# A nanobody meets a lipocalin-like domain

Let's begin with an isoleucine. It sits in a loop of our target, a lipocalin-like domain-containing protein from Lacihabitans, with a cysteine on one side and a glutamate on the other.

Here is the target: MRLIGSYIFLLFQIASCNSNSDDMVYSKRDTILGKWQLFETCISPGNACVLRKVKDGVIIEFKANGEYLVSNSNKGDGAFECGGKYEVFEIQTNPSQQAIEFRPSCNKALWTHRLVFNENNTININPLCIEECRYTFKPVD

And here is the starting nanobody: EVQLVESGGGLVQTGDSLRLSCAASGSISSLRTMAWFRQAPGKQRELVARVDQDDSIKYADFAKVRFTISRDTAKQTVYLQMSSLRPEDTAVYYCAVNYDLDTYWGQGTQVTVSS

Predicted complex (target, then binder):
């Protein structure tokens, strides 16, 4: 019954005050739980990645019971073609790294992605591209 | 730990074919993405082709007609079949793999295509 450990008690209210150059104020979250929307990618064939904004990006909802749901997905979106089961884990490297495994329910694929919590309250969920690739998600309601 | 050994490079003429091989040593159960990159003198290293954990394949635009990536999971080996080679394909070709969350690179094999 209590698999959901109340890891997220509140979405912080977004301040209504606007800054001059950047109004991207995101609710702080201490865990991956909840909804996240892809809004930016930086993908390169080498060292220099190409930054792109994503309109109406995929939305992923991570539930405490180990399920994830997706919306705004496209066919061929890998781990995000459909929802399924997920697991966050830490790899004991030096320094340690966080990862997330996805098991979509629509097929038998297993996807491993790097997971990074950014200081601006966004997260990266990056596939194991050997070339640089970053997929940045913002929290959403 | 993973070690990678590339082979199959050499000097060839325009229009020739070559097959590159890269054998990985180590546990295959954690080997996820395998890829070929190339670096010509004075240029940045660039992706040639990648085979992902689910066997999906990505090619660089210059490669998608003339090159074929494949892998033999039982042998922990990735291949690059190159056909219709051109002088601009002259480069050191590197294989790379993800093992666990780390990336490992081979030492490279030279391919030289003379006109």
């Amino acid at each position: 019954m209590r698999l959901i450990g109340s890891y997220i008690f509140l979405l912080f209210q977004i301040a209504s005050c606007n800054s001059n150059s950047d109004d991207m104020v995101y609710s702080k979250r201490d865990t991956i739980l909840g909804k996240w929307q892809l809004f930016e990618t930086c993908i390169s064939p080498g060292n220099a990645c190409v930054l792109r904004k994503v309109k109406d990006g995929v939305i992923i909802e991570f539930k405490a019971n180990g399920e994830y749901l997706v919306s705004n997905s496209n066919k061929g979106d890998g781990a995000f073609e459909c929802g399924g089961k997920y697991e966050v884990f830490e790899i004991q490297t030096n320094p340690s790294q966080q990862a997330i495994e996805f098991r979509p329910s629509c097929n038998k694929a297993l996807w491993t992605h790097r997971l990074v919590f950014n200081e601006n309250n966004t997260i990266n969920i990056n596939p194991l591209c050997i070339e640089e690739c970053r997929y940045t998600f913002k929290p959403v309601d | 730990e993973v070690q990678l050994v590339e082979s199959g490079g050499g000097l060839v003429q325009t229009g020739d074919s070559l097959r590159l091989s890269c054998a990985a040593s180590g546990s295959i159960s954690s080997l996820r993405t395998m890829a070929w990159f190339r670096q010509a003198p004075g240029k940045q290293r660039e992706l040639v082709a990648r085979v992902d954990q689910d066997d999906s394949i990505k090619y660089a635009d210059f490669a998608k007609v003339r090159f074929t990536i494949s892998r033999d999971t039982a042998k922990q080996t990735v291949y690059l079949q190159m056909s219709s080679l051109r002088p601009e394909d002259t480069a050191v070709y590197y294989c790379a793999v993800n093992y666990d969350l780390d990336t490992y690179w081979g030492q490279g094999t030279q391919v030289t295509v003379s006109s």

Nothing here is measured; structures and binding effects alike are computational predictions. Numbering runs sequentially along each chain, without an antibody scheme. Every edit is made to the binder, in the best design so far, which I call the parent sequence.

## The loop from Leu128 to Glu131

We start with Ser30Asn in CDR1 and Asn98Leu in CDR3. This variant's predicted grip on the target is tighter than before. The starting nanobody has no reliable placement, but now Leu98 rests against target Leu128, while Asn30 makes no lasting contact. Pairing two leucines plausibly buries nonpolar surface, although the edits are not tested apart. This becomes the parent sequence.

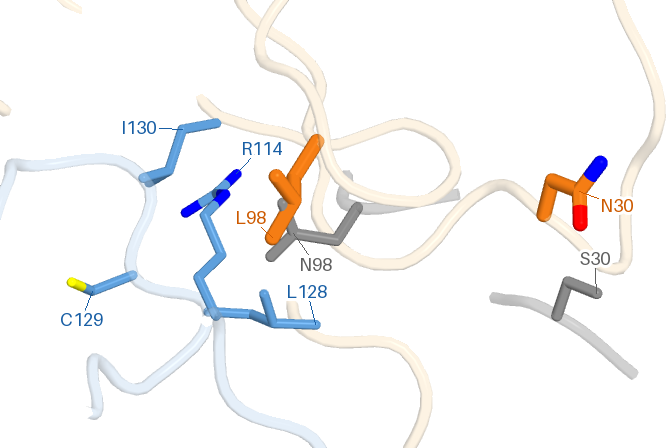
Asn98Leu and Ser30Asn, with old side chains gray, new ones orange, and target Arg114, Leu128, Cys129 and Ile130 blue. Only one of the repeated predictions is pictured each time, with dashes for its possible hydrogen bonds; the text counts only contacts that most of the models share.

Next come Arg32Leu, Thr33Ile, Lys58Asn and Leu101Phe. Applied together, they yield a binder predicted to be about equivalent to the parent sequence, which we keep. Ile33 adds target Leu128 to its contact with Ile130, and Phe101 covers more of the target's strands than leucine does. But Leu32 only grazes target Leu128, where arginine lies snugly, and binder positions 50 and 58 both lose salt bridges to target Glu131. Gains and losses may cancel.

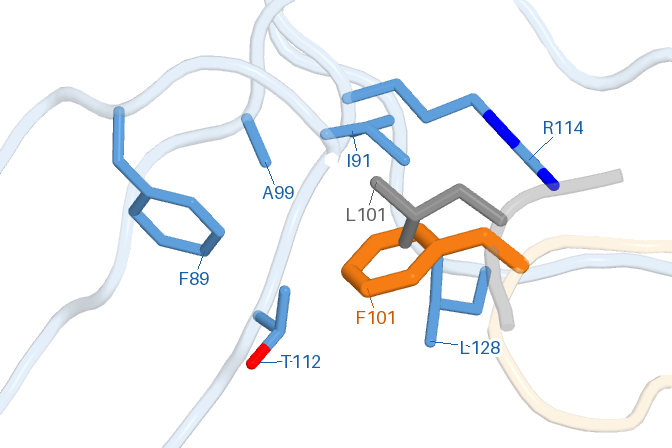
Leu101Phe beside target Phe89, Ile91, Ala99, Thr112, Arg114 and Leu128.

With just Thr33Ile and Leu101Phe, the computed affinity rises. Ile33 keeps threonine's contact with target Ile130 and adds Cys129. Phe101 retains leucine's contacts with target Ile91 and Leu128 and its backbone hydrogen bond to Arg114, while the broader ring also reaches Phe89, Ala99 and Thr112. Fuller nonpolar packing is the likely benefit, and both edits go forward. By comparison, Arg32Leu and Lys58Asn, taken as a pair, erase that gain.

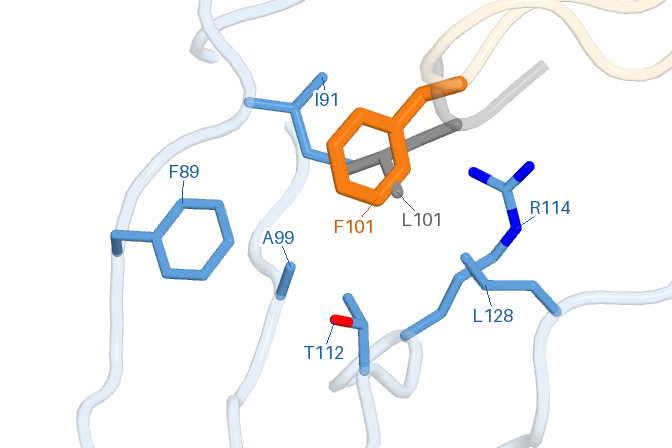
Leu101Phe among target Phe89, Ile91, Ala99, Thr112, Arg114 and Leu128.

Now take Arg32Tyr, Ile33Leu, Ala35Ser and Arg50Lys. This design's modelled grip is far looser than before. Tyr32 adds target Thr112 to its contact with Leu128, and Leu33 and Ser35 touch what their predecessors do. Lys50, however, loses arginine's packing and salt bridge with target Glu131. The shorter lysine may lack the reach despite its matching charge, though we cannot blame it alone.

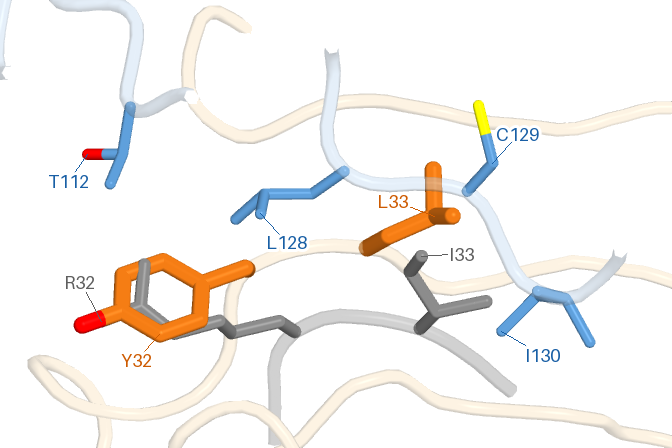
Ile33Leu and Arg32Tyr with target Thr112, Leu128, Cys129 and Ile130.

Val97His and Leu98Arg, applied to the same parent sequence, yield a far looser predicted binder. Beforehand, Val97 brushes target Ile130 and Leu98 nestles against Leu128 and Ile130. Afterwards, the nanobody has no dependable position. I infer that histidine and a charged arginine are a poor match for this greasy patch.

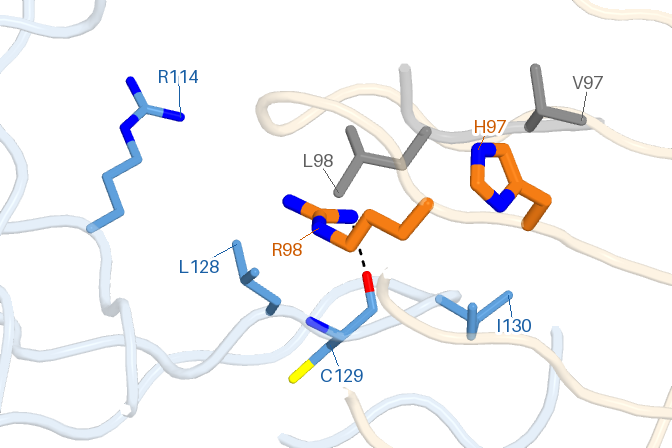
Leu98Arg and Val97His with target Arg114, Leu128, Cys129 and Ile130.

## The strands around target Ile91

With Phe101Glu and Thr103Leu, the expected affinity falls sharply. In the parent sequence, Phe101 spreads from target Phe89 and Ile91 across to Leu128, while Thr103 only skims Ile130. The variant cannot be placed with confidence. Burying a carboxylate where the ring sits would be costly, making glutamate the likelier cause.

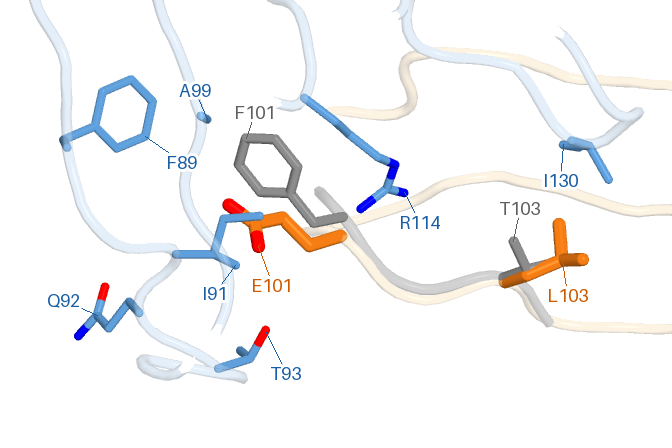
Phe101Glu and Thr103Leu laid onto the parent sequence's pose, with target Phe89, Ile91, Ala99, Arg114 and Ile130.

Consider Arg50Ser, Lys58Asn, Phe101Tyr and Thr103Ser. The predicted grip is much looser, and no convincing complex emerges. The edits remove both basic side chains that pair with target Glu131, including the lysine that hydrogen-bonds to the backbone of target Ser44. They also add a hydroxyl to the packed ring and trim Thr103. Several of these changes could contribute.

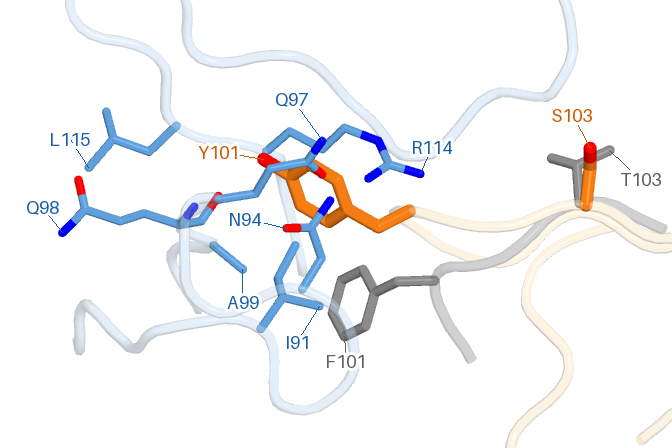
Phe101Tyr and Thr103Ser laid onto the parent sequence's pose, with target Ile91, Gln97, Ala99 and Arg114.

Arg32Tyr, Ile33Phe, Arg50Asp and Phe101His together yield a binder computed to be far looser. All the replaced residues lie against the target's loop, and the variant finds no settled arrangement. Asp50 may repel target Glu131 where arginine attracts it, the larger CDR1 rings may crowd the loop, and histidine offers less nonpolar surface than phenylalanine.

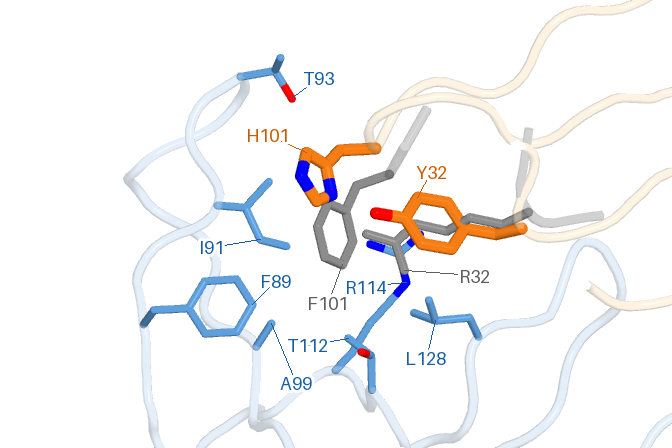
Phe101His and Arg32Tyr laid onto the parent sequence's pose, with target Phe89, Ile91, Thr112 and Leu128.

With Phe101Asn and Asp102Thr, the modelled affinity falls steeply. We give up the aromatic ring and the aspartate that hydrogen-bonds to target Thr93, and the binder's placement becomes uncertain. A small, polar asparagine probably cannot cover the surface that phenylalanine does, though the loss of Asp102 may matter too.

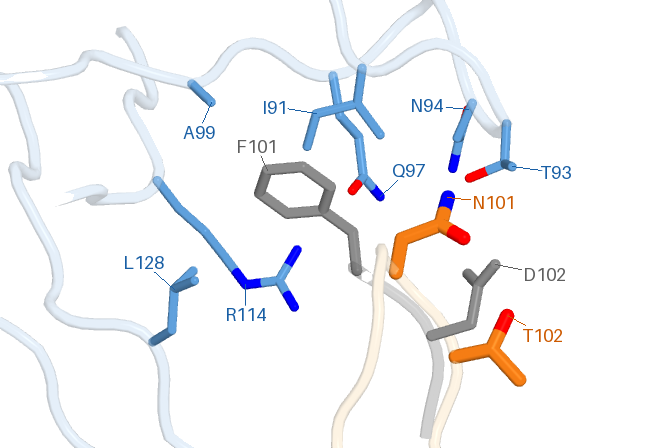
Phe101Asn and Asp102Thr laid onto the parent sequence's pose, with target Ile91, Thr93, Ala99, Arg114 and Leu128.

## Where loop and strands meet

Now we make Arg32Met, Gln53Lys, Tyr99Val and Thr103Pro. This design's predicted grip is tighter than before. Met32 keeps arginine's contact with target Leu128, and binder positions 53 and 99 have no persistent partner before or after. Pro103 sits firmly against target Ile130, which threonine only skims, and may also stiffen CDR3.

The whole binder shifts as well. Its Arg50 trades the salt bridge with target Glu131 for a hydrogen bond to the backbone of Leu128, and framework Arg45 takes over the glutamate. Binder Asp100 gains target Ile91, while Phe101 leaves target Phe89 and Thr112. No single edit can claim the credit, and all four enter the parent sequence.

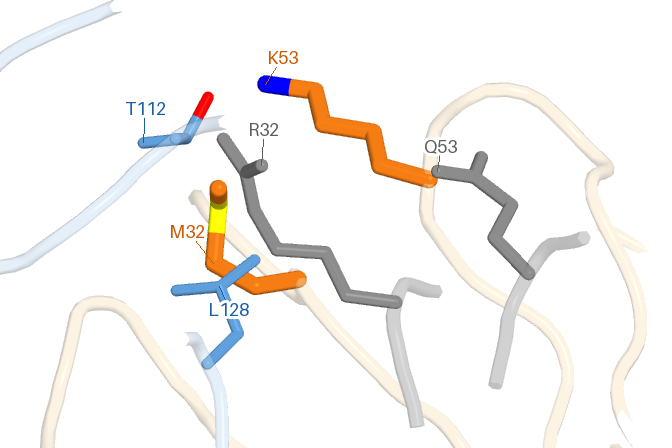
Arg32Met and Gln53Lys with target Thr112 and Leu128.

Asp100Glu, Phe101Tyr, Asp102Glu and Pro103Ala, applied to this binder, yield a much looser predicted complex. In the parent sequence, Asp100 leans on target Ile91 and Thr93, Phe101 lies across the strands, Asp102 grazes target Gln97, and Pro103 meets Ile130. No trustworthy binding mode survives. Each edit looks mild, so the fit here may depend on exact shape.

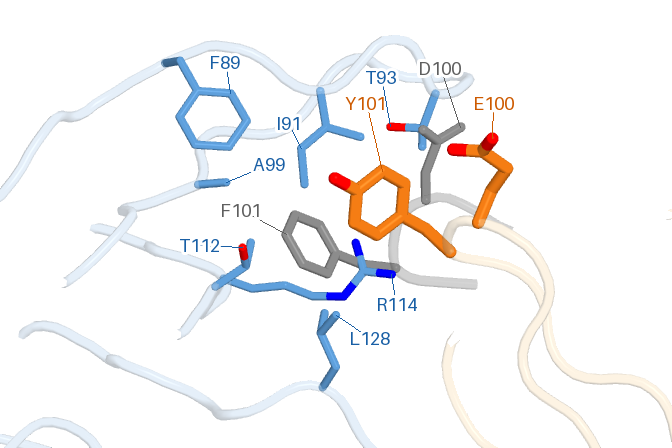
Phe101Tyr and Asp100Glu with target Phe89, Ile91, Thr93, Ala99, Arg114 and Leu128.

With Leu98Val and Asp100Val, the computed affinity falls. Val100 touches target Ile91 and Thr93 just as aspartate does. But where Leu98 spans target Leu128, Cys129 and Ile130, valine reaches only Ile130. Binder Arg50 also loses its hydrogen bond, and Ala96 its contact with target Ile130. This suggests that position 98 needs length as well as a nonpolar side chain.

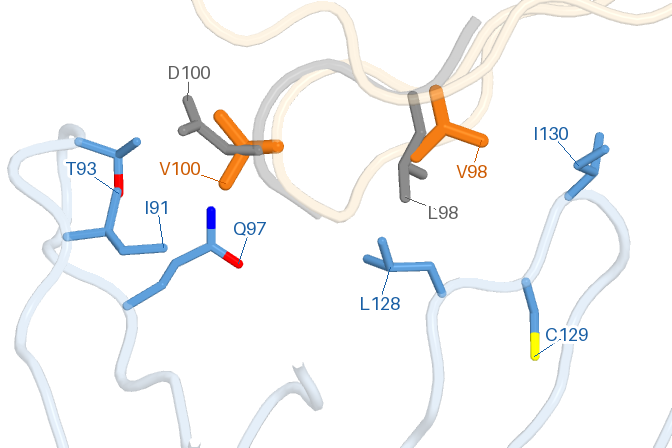
Asp100Val and Leu98Val with target Ile91, Thr93, Leu128, Cys129 and Ile130.

Next are Ala35Trp, Ala96Pro, Leu98Tyr and Phe101Leu. The expected grip is far looser, with no clear docking position. Both alanines and Leu98 lie close to target Ile130, so large rings may overfill that space, and proline may distort the base of CDR3. Leucine at 101 allows docking in an earlier design, so it seems unlikely to be the whole explanation.

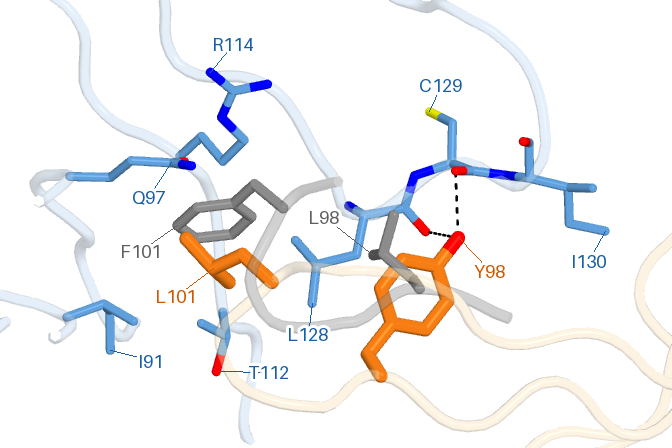
Phe101Leu and Leu98Tyr with target Ile91, Gln97, Arg114, Leu128 and Ile130.

## CDR2 and CDR3 around target Leu128

Arg50Ile and Asp102Asn yield a binder predicted to hold far more loosely. It still docks, in a shifted position. The isoleucine side chain cannot replace arginine's hydrogen bond to the backbone of target Leu128. Asn102 brushes target Thr93 and Arg114 instead of Gln97, while binder Asp100 loses target Ile91 and Phe101 loses target Gln97 and His113. Either edit could be unseating CDR3.

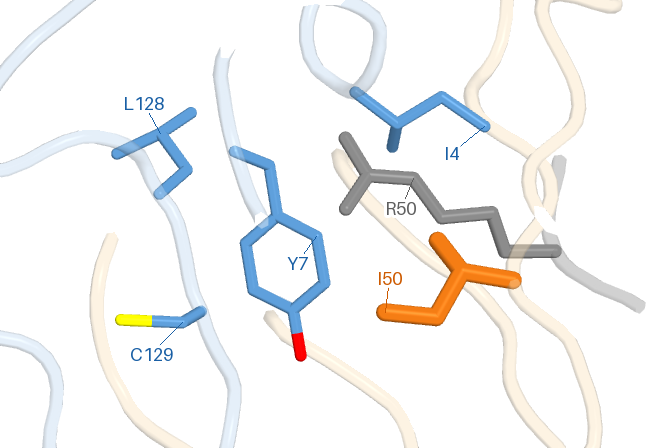
Arg50Ile with target Ile4, Tyr7, Leu128 and Cys129.

With Leu98Ala and Pro103Met, the modelled affinity drops a long way, and the complex is no longer well defined. Both original residues press on target Ile130, with Leu98 also covering Leu128 and Cys129. Alanine is presumably too short for that job, and flexible methionine lacks proline's restraint on the backbone.

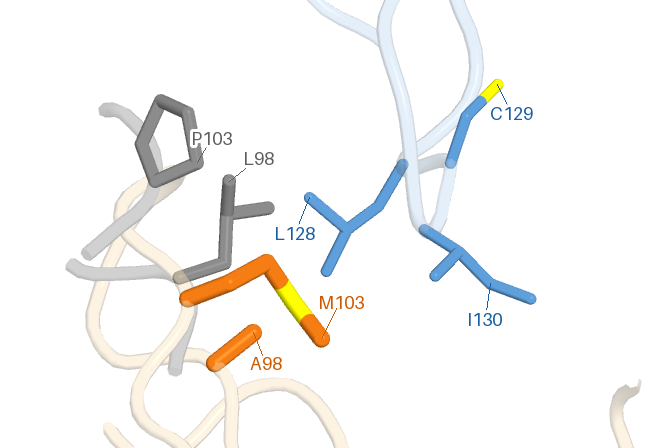
Leu98Ala and Pro103Met with target Leu128, Cys129 and Ile130.

Now take Arg50His, Lys58Arg, Val97Asp and Leu98Val. This variant's computed grip is much looser, and its position is unresolved. Lys58 has no regular partner in the parent sequence, but the other edits remove the arginine bonded to target Leu128, introduce a charge near Ile130 and shorten Leu98. Together they probably undermine the fit around the loop.

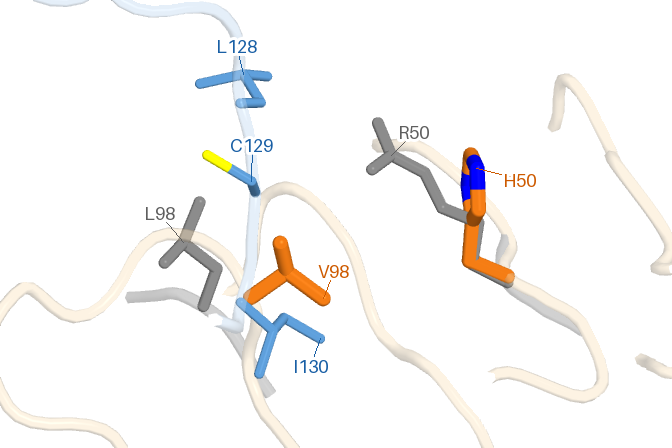
Leu98Val and Arg50His laid onto the parent sequence's pose, with target Leu128, Cys129 and Ile130.

## The interface as a whole

The best design carries Ser30Asn, Arg32Met, Thr33Ile, Gln53Lys, Asn98Leu, Tyr99Val, Leu101Phe and Thr103Pro. It is predicted to bind far better than the starting nanobody, with moderate confidence in its interface.

Here is its sequence: EVQLVESGGGLVQTGDSLRLSCAASGSISNLMIMAWFRQAPGKQRELVARVDKDDSIKYADFAKVRFTISRDTAKQTVYLQMSSLRPEDTAVYYCAVLVDFDPYWGQGTQVTVSS

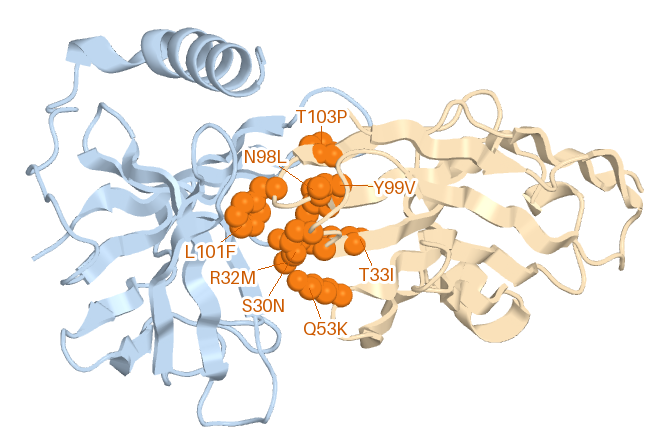
The whole final complex, with the target pale blue, the binder pale orange and side chains that differ from the start as orange spheres.

So what does this target want? The predictions favor a close, nonpolar fit around its Leu128 and Ile130. The binder supplies leucine at 98, isoleucine at 33, methionine at 32, a small alanine at 96 and proline at 103, backed by framework Phe37 and Trp105. They also favor phenylalanine at 101, lying against target Ile91, Gln97, Ala99, His113, Arg114 and Leu128, with binder Asp100 alongside on target Ile91 and Thr93.

For polar contacts, they favor arginine at binder position 50 and a positive partner for target Glu131, here Arg45. Every design that replaces Arg50, Leu98 or Phe101 fares worse, though always with other edits present. Within that limit, the predictions argue against charged or polar replacements at 97, 98 and 101, against shortening Leu98, and against crowding target Ile130 with additional bulky rings.